Substitutions in a minibinder against ribosome-binding factor A

The target is bacterial ribosome-binding factor A.

Target sequence: MSSHRVERIRELLKREIGSVIRREFPVEELGLVSVNDVEVSGDLRHATVYVSILGTAEQQKQSVRRLQEQRWRIQDLVARSVVLKYMPVLRFVVDDSIARGTRVIQILEELERGQETPRTELNP

Starting binder sequence: SKLKKKRRKVKRKIAKLFKEGEKEGNFEEKLKKIFAVLEENANEEEAKLHEKEGKVAVKMVKKDPSLFGPNLLIVLLNLADKLQ

Co-folded model of the target and the binder:
Amino acid sequence: MSSHRVERIRELLKREIGSVIRREFPVEELGLVSVNDVEVSGDLRHATVYVSILGTAEQQKQSVRRLQEQRWRIQDLVARSVVLKYMPVLRFVVDDSIARGTRVIQILEELERGQETPRTELNP
Amino acid sequence: SKLKKKRRKVKRKIAKLFKEGEKEGNFEEKLKKIFAVLEENANEEEAKLHEKEGKVAVKMVKKDPSLFGPNLLIVLLNLADKLQ
Repeated sequence: MSSHRVERIRELLKREIGSVIRREFPVEELGLVSVNDVEVSGDLRHATVYVSILGTAEQQKQSVRRLQEQRWRIQDLVARSVVLKYMPVLRFVVDDSIARGTRVIQILEELERGQETPRTELNP
Repeated sequence: SKLKKKRRKVKRKIAKLFKEGEKEGNFEEKLKKIFAVLEENANEEEAKLHEKEGKVAVKMVKKDPSLFGPNLLIVLLNLADKLQ
């Protein structure tokens, strides 16, 4: 499988899963949910969906649980809007990369400074 | 690309309003302005989603001001990255 095809599948899934969630789950029930990234297995049969959710840690856990409970419905709806040989089985997780407050500070500093500099290294 | 530049400009406006809210403590007012920026830059269908999302976000922050923080900012910046 070419890396360009896998990358296109990742971007397509990220867009369509985000769209389905926004349309099908009242924001009053689920809260404000953002799909940050989608990781797809090498055989394209499984995908992990990383989400950020506005709320306390407990509210975020509850909302992810609700997404997990409805994953088959989400998969079905996404499958109707994309042309894939196989629709991967979805798993939803809270994206904890945001718990690293250093990244948020760096993003804000870069946006204030006019943004022509390269991104700061995210690992360590 | 001009789409990436549009998203960057919107993110800069969001970040500025967010920081003003942090300093001034007028969380509801600034959050409403942030969603207005998203609505102005979205097509009609997306703007209606932002309107609903904004109302919920404002209610949540009014009830619990501690939600006006880093997690909210990341959610808002991700919404800006979805602009078309």

All structures, and all effects of substitutions on binding, are computed rather than measured.

Step 1 is R8W, in helix 1 of the binder, where the arginine has no lasting contact with the target. Predicted affinity is about the same, so the starting design remains the parent. The tryptophan lies against target L111, G114, Q115 and E116 and hydrogen-bonds to the Q115 backbone, while binder K11 also reaches L111. This patch near the target's C-terminus may be too peripheral for the added contact to matter.

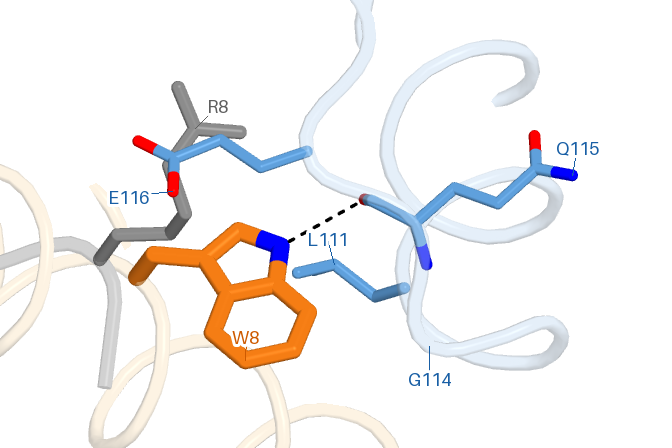
R8W near target L111, G114, Q115 and E116, with the old side chain in gray, the new one in orange and target residues in blue. The close-ups each come from a single predicted structure, whose polar contacts are dashed; the description keeps to bonds found in a majority of the models.

Step 2, K52I, replaces a helix 3 lysine that grazes target V27. The substitution is predicted to leave binding essentially unchanged and is not kept. Isoleucine only brushes target V27 and E28, probably burying too little surface to help. Elsewhere, binder V75 gains contact with target S34, and binder K19 loses contact with target E112.

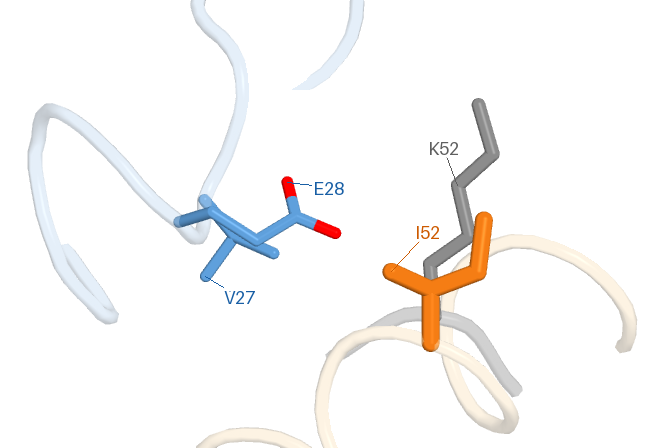
K52I beside target V27 and E28.

Step 3 is E53M, also in helix 3. The glutamate forms a salt bridge with target R22 and rests against target L32. Predicted affinity is far lower, and the parent stays. The variant cannot be placed reliably on the target, so the methionine's contacts are unknown. A plausible inference is that pairing a negative charge with R22 helps position the binder, something a neutral side chain cannot do.

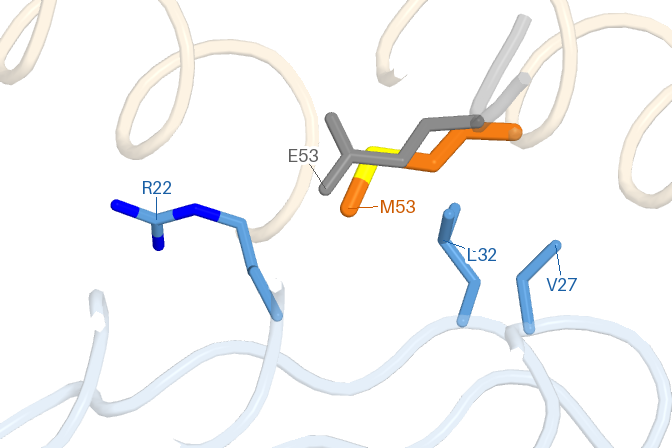
The site of E53M, with target R22, V27 and L32.

Step 4, K52R, returns to the lysine at the edge of target V27. It is predicted to improve binding, and this variant becomes the parent. The arginine forms a salt bridge with target E28. Binder E53 also gains contact with V27, while binder K19 loses contact with target E112. Arginine's longer reach and broad charged group likely allow a pairing that lysine does not make here and isoleucine cannot.

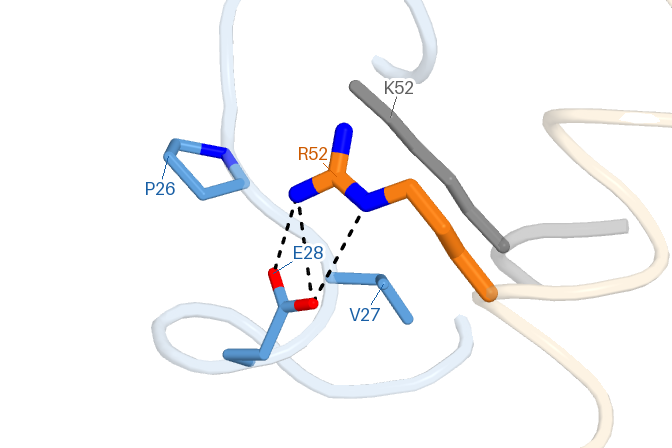
K52R with target P26, V27 and E28.

Step 5 makes V75I in helix 4, where the valine sits against target L32 and the strand residues S34 and S52. Predicted affinity increases, and the parent now carries K52R and V75I. Isoleucine keeps those contacts and extends to target I53 and L54. Its extra carbon probably fills spare room on this surface while preserving valine's branched shape.

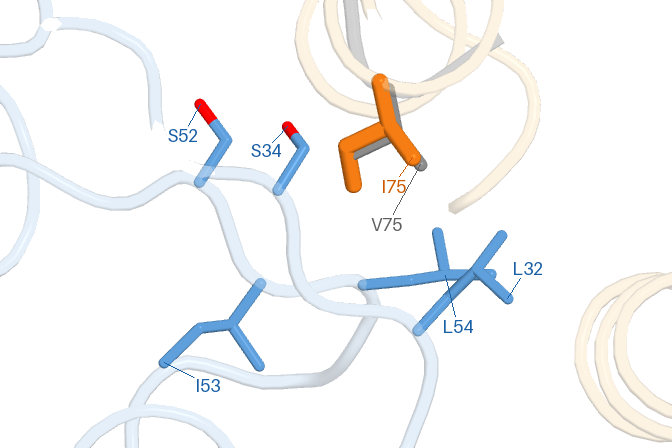
V75I among target L32, S34, S52, I53 and L54.

Step 6, I75Y, puts an aromatic ring in place of the isoleucine that spans target L32, S34 and S52 through L54. This is predicted to impair binding, so I75 stays. Tyrosine touches target L32, V33 and S34 but no longer S52, I53 or L54. Binder N71 loses its hydrogen bonds to target S52 and the I53 backbone, and binder L67 shifts from target G55 to L54. The ring seems too large for the space, disturbing how its neighbors sit.

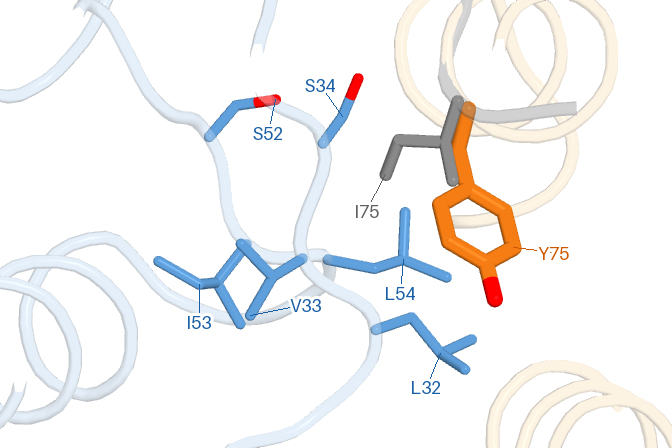
I75Y with target L32 through S34 and S52 through L54.

Step 7 is R12K, at a helix 1 arginine that leans on target L111. Predicted affinity hardly moves, and the parent is retained. Lysine touches L111 as well, although binder L77 loses contact with target I107. The contact with L111 likely depends on the hydrocarbon part of the side chain, which both residues supply.

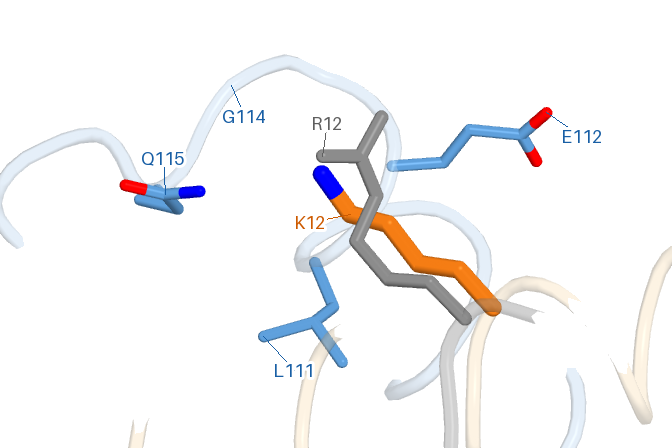
R12K near target L111, E112, G114 and Q115.

Step 8 is R8M. In the current parent, this arginine skims target L111, G114, Q115 and E116. Binding is predicted to stay much as it is, and the substitution is dropped. Methionine makes only a glancing contact with L111, and elsewhere binder H50 gains a hydrogen bond to target R22. The positive charge at position 8 appears dispensable.

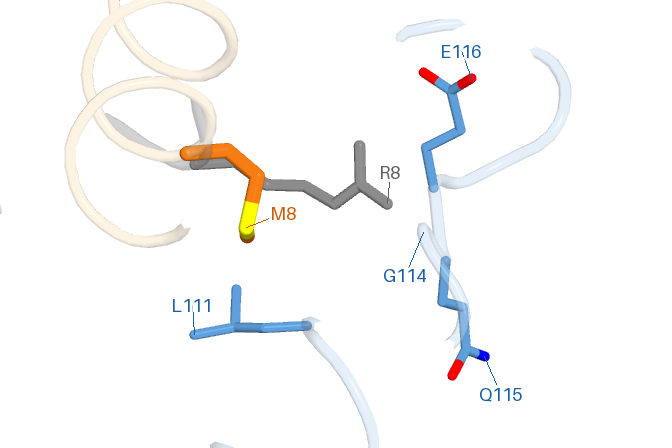
R8M alongside target L111, G114, Q115 and E116.

Step 9, L67R, changes a leucine in the loop before helix 4 that lies against target G55. Predicted affinity decreases, so the leucine stays. Arginine still contacts G55 and adds a hydrogen bond to its backbone, but binder N71 loses its packing against target R100, as does binder N78 against target S34. The new bond may not repay those losses and the cost of partly removing a charged group from water.

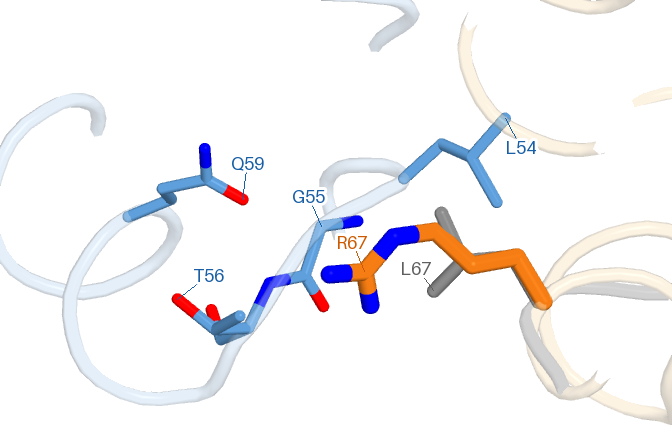
L67R with target L54, G55, T56 and Q59.

Step 10 is I74Q, in helix 4, where the isoleucine meets R100 and V104 on a target helix. Predicted affinity is similar to the parent's, and the substitution is not adopted. Glutamine keeps the V104 contact and gives up R100. Tolerance of a polar side chain suggests that this position is partly exposed to solvent.

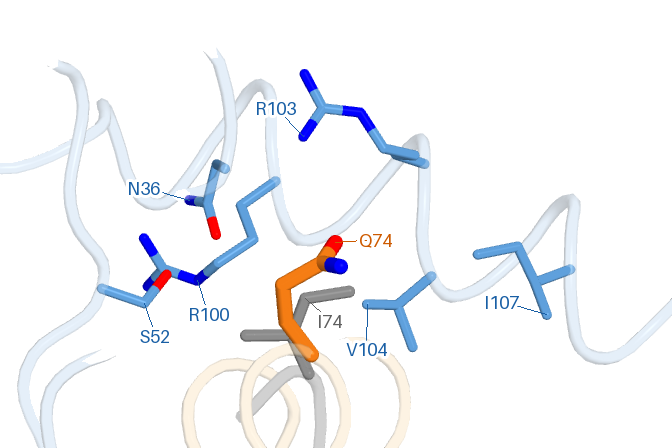
I74Q amid target N36, S52, R100, R103, V104 and I107.

Step 11, L79Q, replaces a helix 4 leucine that rests on target R22. No appreciable change in binding is predicted, and the parent stands. Glutamine touches target R22 and L32 only lightly. Binder H50 gains a hydrogen bond to R22 and binder R52 contacts target V27, while binder R7 comes near the like charge of target R15. These shifts may offset one another, or the leucine may simply contribute little.

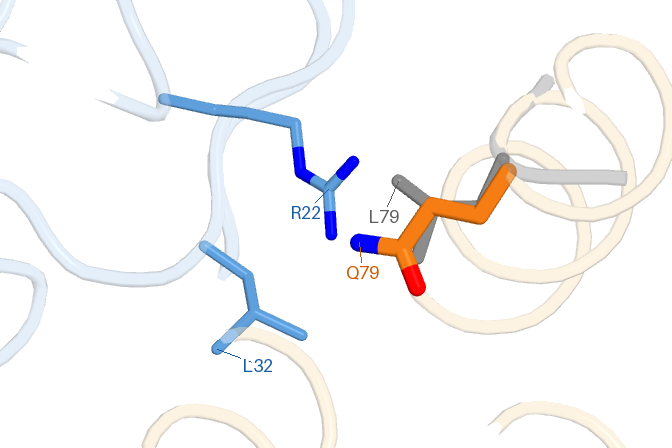
L79Q next to target R22 and L32.

Step 12, R12V, shortens the helix 1 side chain that contacts target L111 and removes its charge. Predicted affinity holds about level, and R12 is retained. Valine reaches L111 too. With arginine, lysine and valine performing alike, a modest nonpolar contact seems sufficient here.

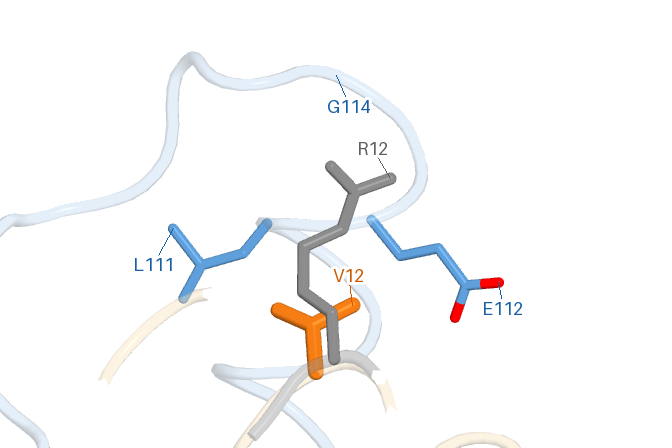
R12V beside target L111, E112 and G114.

Step 13 is L77Y, at a helix 4 leucine in contact with target I107. The substitution is predicted to be roughly neutral and is set aside. Tyrosine lies against the same residue and finds no new partner, so its extra bulk probably remains in solvent.

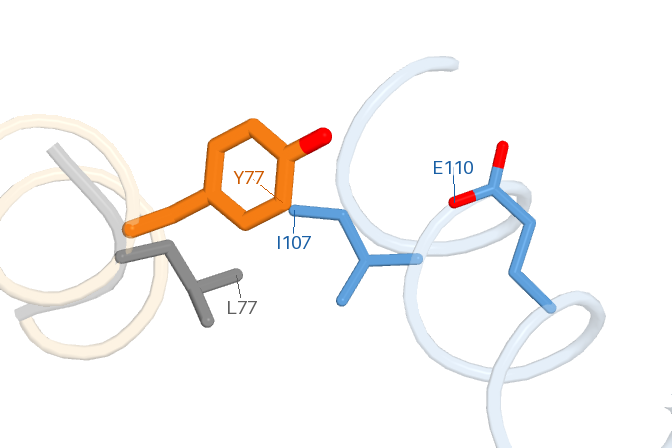
L77Y with target I107 and E110.

Step 14, I74V, trims a carbon from the isoleucine that touches target R100 and V104. Predicted affinity is nearly unchanged, and the parent keeps I74. Valine preserves both contacts. Taken with the glutamine result, this suggests that exact fit matters less here than at neighboring position 75, where the same carbon makes a difference.

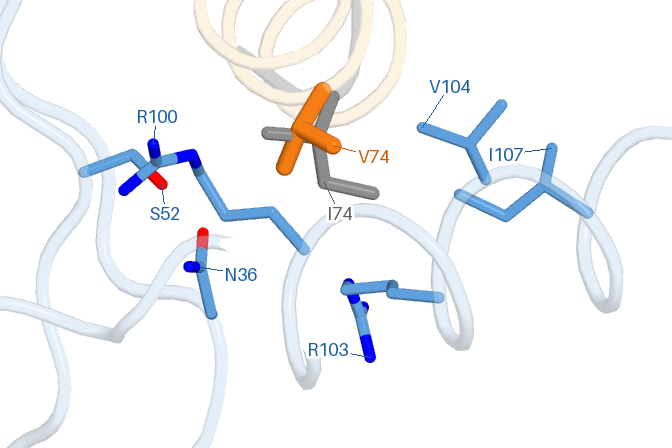
I74V with target R100, V104 and surrounding residues.

Step 15 makes N78S in helix 4. The asparagine hydrogen-bonds to target S34 and N36 and also sits closely against S34. Binding is predicted to be about as strong as before, and the parent is unchanged. Serine loses those bonds and only brushes target S34 and V35. The contacts do not explain this tolerance, though hydrogen bonds that water can replace often bring little net benefit.

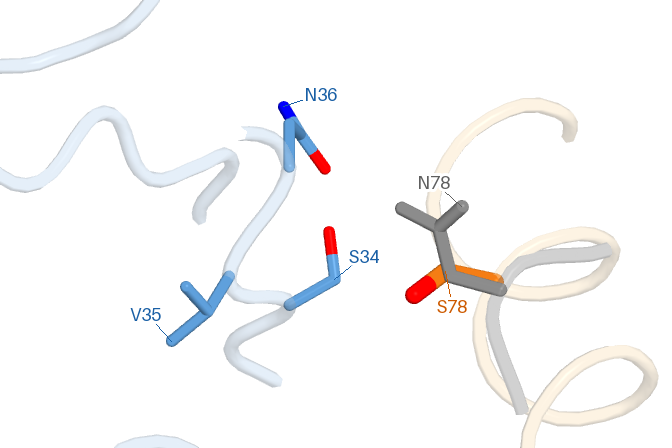
N78S facing target S34, V35 and N36.

Step 16 is R8Y, at the arginine in loose contact with target L111, G114, Q115 and E116. Predicted affinity stays close to the parent's, and R8 remains. Tyrosine settles against L111 and hydrogen-bonds to the backbone of target G114. Since tryptophan, methionine and tyrosine all fare like arginine, this position probably carries little of the interaction.

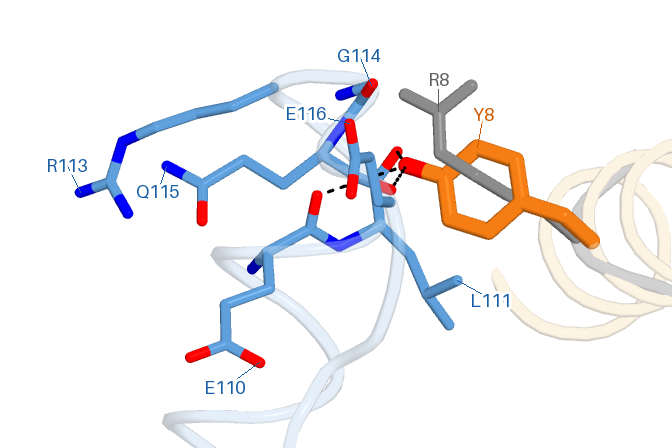
R8Y near target E110, L111 and R113 through E116.

Step 17, L77R, puts a positive charge where leucine touches target I107. The predicted effect on binding is negligible, and the substitution is not carried forward. Arginine forms a salt bridge with target E110 and contacts target L111. Binder R12 moves from L111 to target E112, and binder I74 reaches target I98, but binder N71 loses its hydrogen bonds to target S52 and I53. Gains along the target helix may be canceled by losses at the strand.

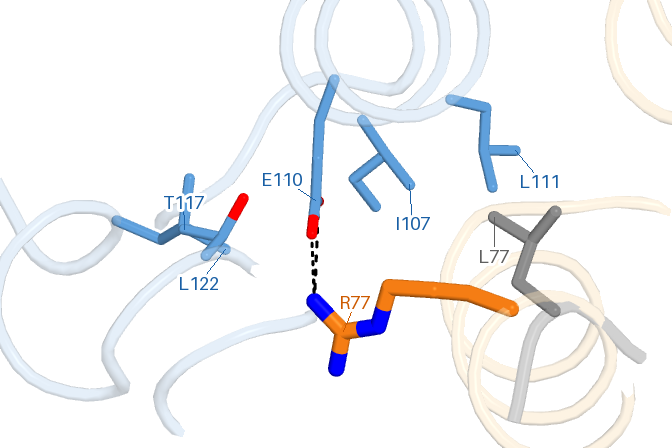
L77R with target I107, E110, L111, T117 and L122.

Step 18 is K82Q, near the end of helix 4, where the lysine lightly touches target K14 and R15. Predicted affinity is higher, and the variant becomes the parent. Glutamine hydrogen-bonds to the target backbone at R15 and S19. Binder N78 adds a hydrogen bond to the backbone of target V35 and binder L67 reaches target L54, although binder R7 comes close to the positive R15. The benefit likely reflects removing a positive charge from a basic patch, the new hydrogen bonds, or both.

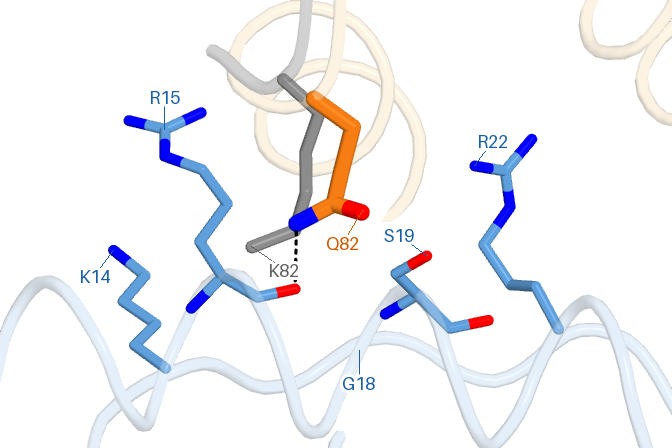
K82Q among target K14, R15, G18, S19 and R22.

The best design of the series carries K52R, V75I and K82Q, and its predicted affinity is far higher than that of the starting design.

Final binder sequence: SKLKKKRRKVKRKIAKLFKEGEKEGNFEEKLKKIFAVLEENANEEEAKLHEREGKVAVKMVKKDPSLFGPNLLIILLNLADQLQ

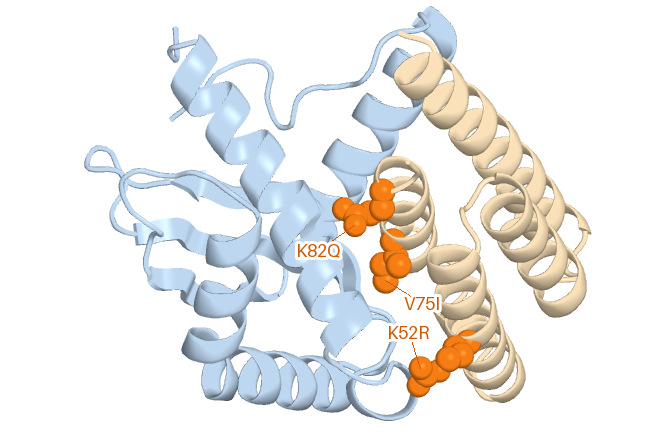
The final complex, with the target in pale blue, the binder in pale orange and the side chains changed by K52R, V75I and K82Q as orange spheres.

The predictions favor a binder that engages this target mainly through helices 3 and 4. On helix 3 they favor complementary charges: glutamate at position 53 facing target R22, and arginine at 52 reaching target E28. In the final model, binder E45 and E46 add salt bridges in the basic patch formed by target R22 and R23. On helix 4 the predictions favor a medium-sized, branched hydrophobic residue at 75, with isoleucine fitting between target L32, S34 and S52 through L54, and a neutral polar residue such as glutamine at 82, near target R15. Binder M60, L67 and L72 provide further nonpolar contact with target L54.

The predictions argue against replacing the acid at binder position 53 with a nonpolar residue, placing a bulky ring at 75, or having a positive charge at 67 or 82. Binder positions 8, 12, 74, 77, 78 and 79 tolerate the substitutions tried, with no clear predicted gain. An added hydrogen bond or salt bridge is therefore not enough by itself, and seems most useful when the fit against the target's strands is preserved.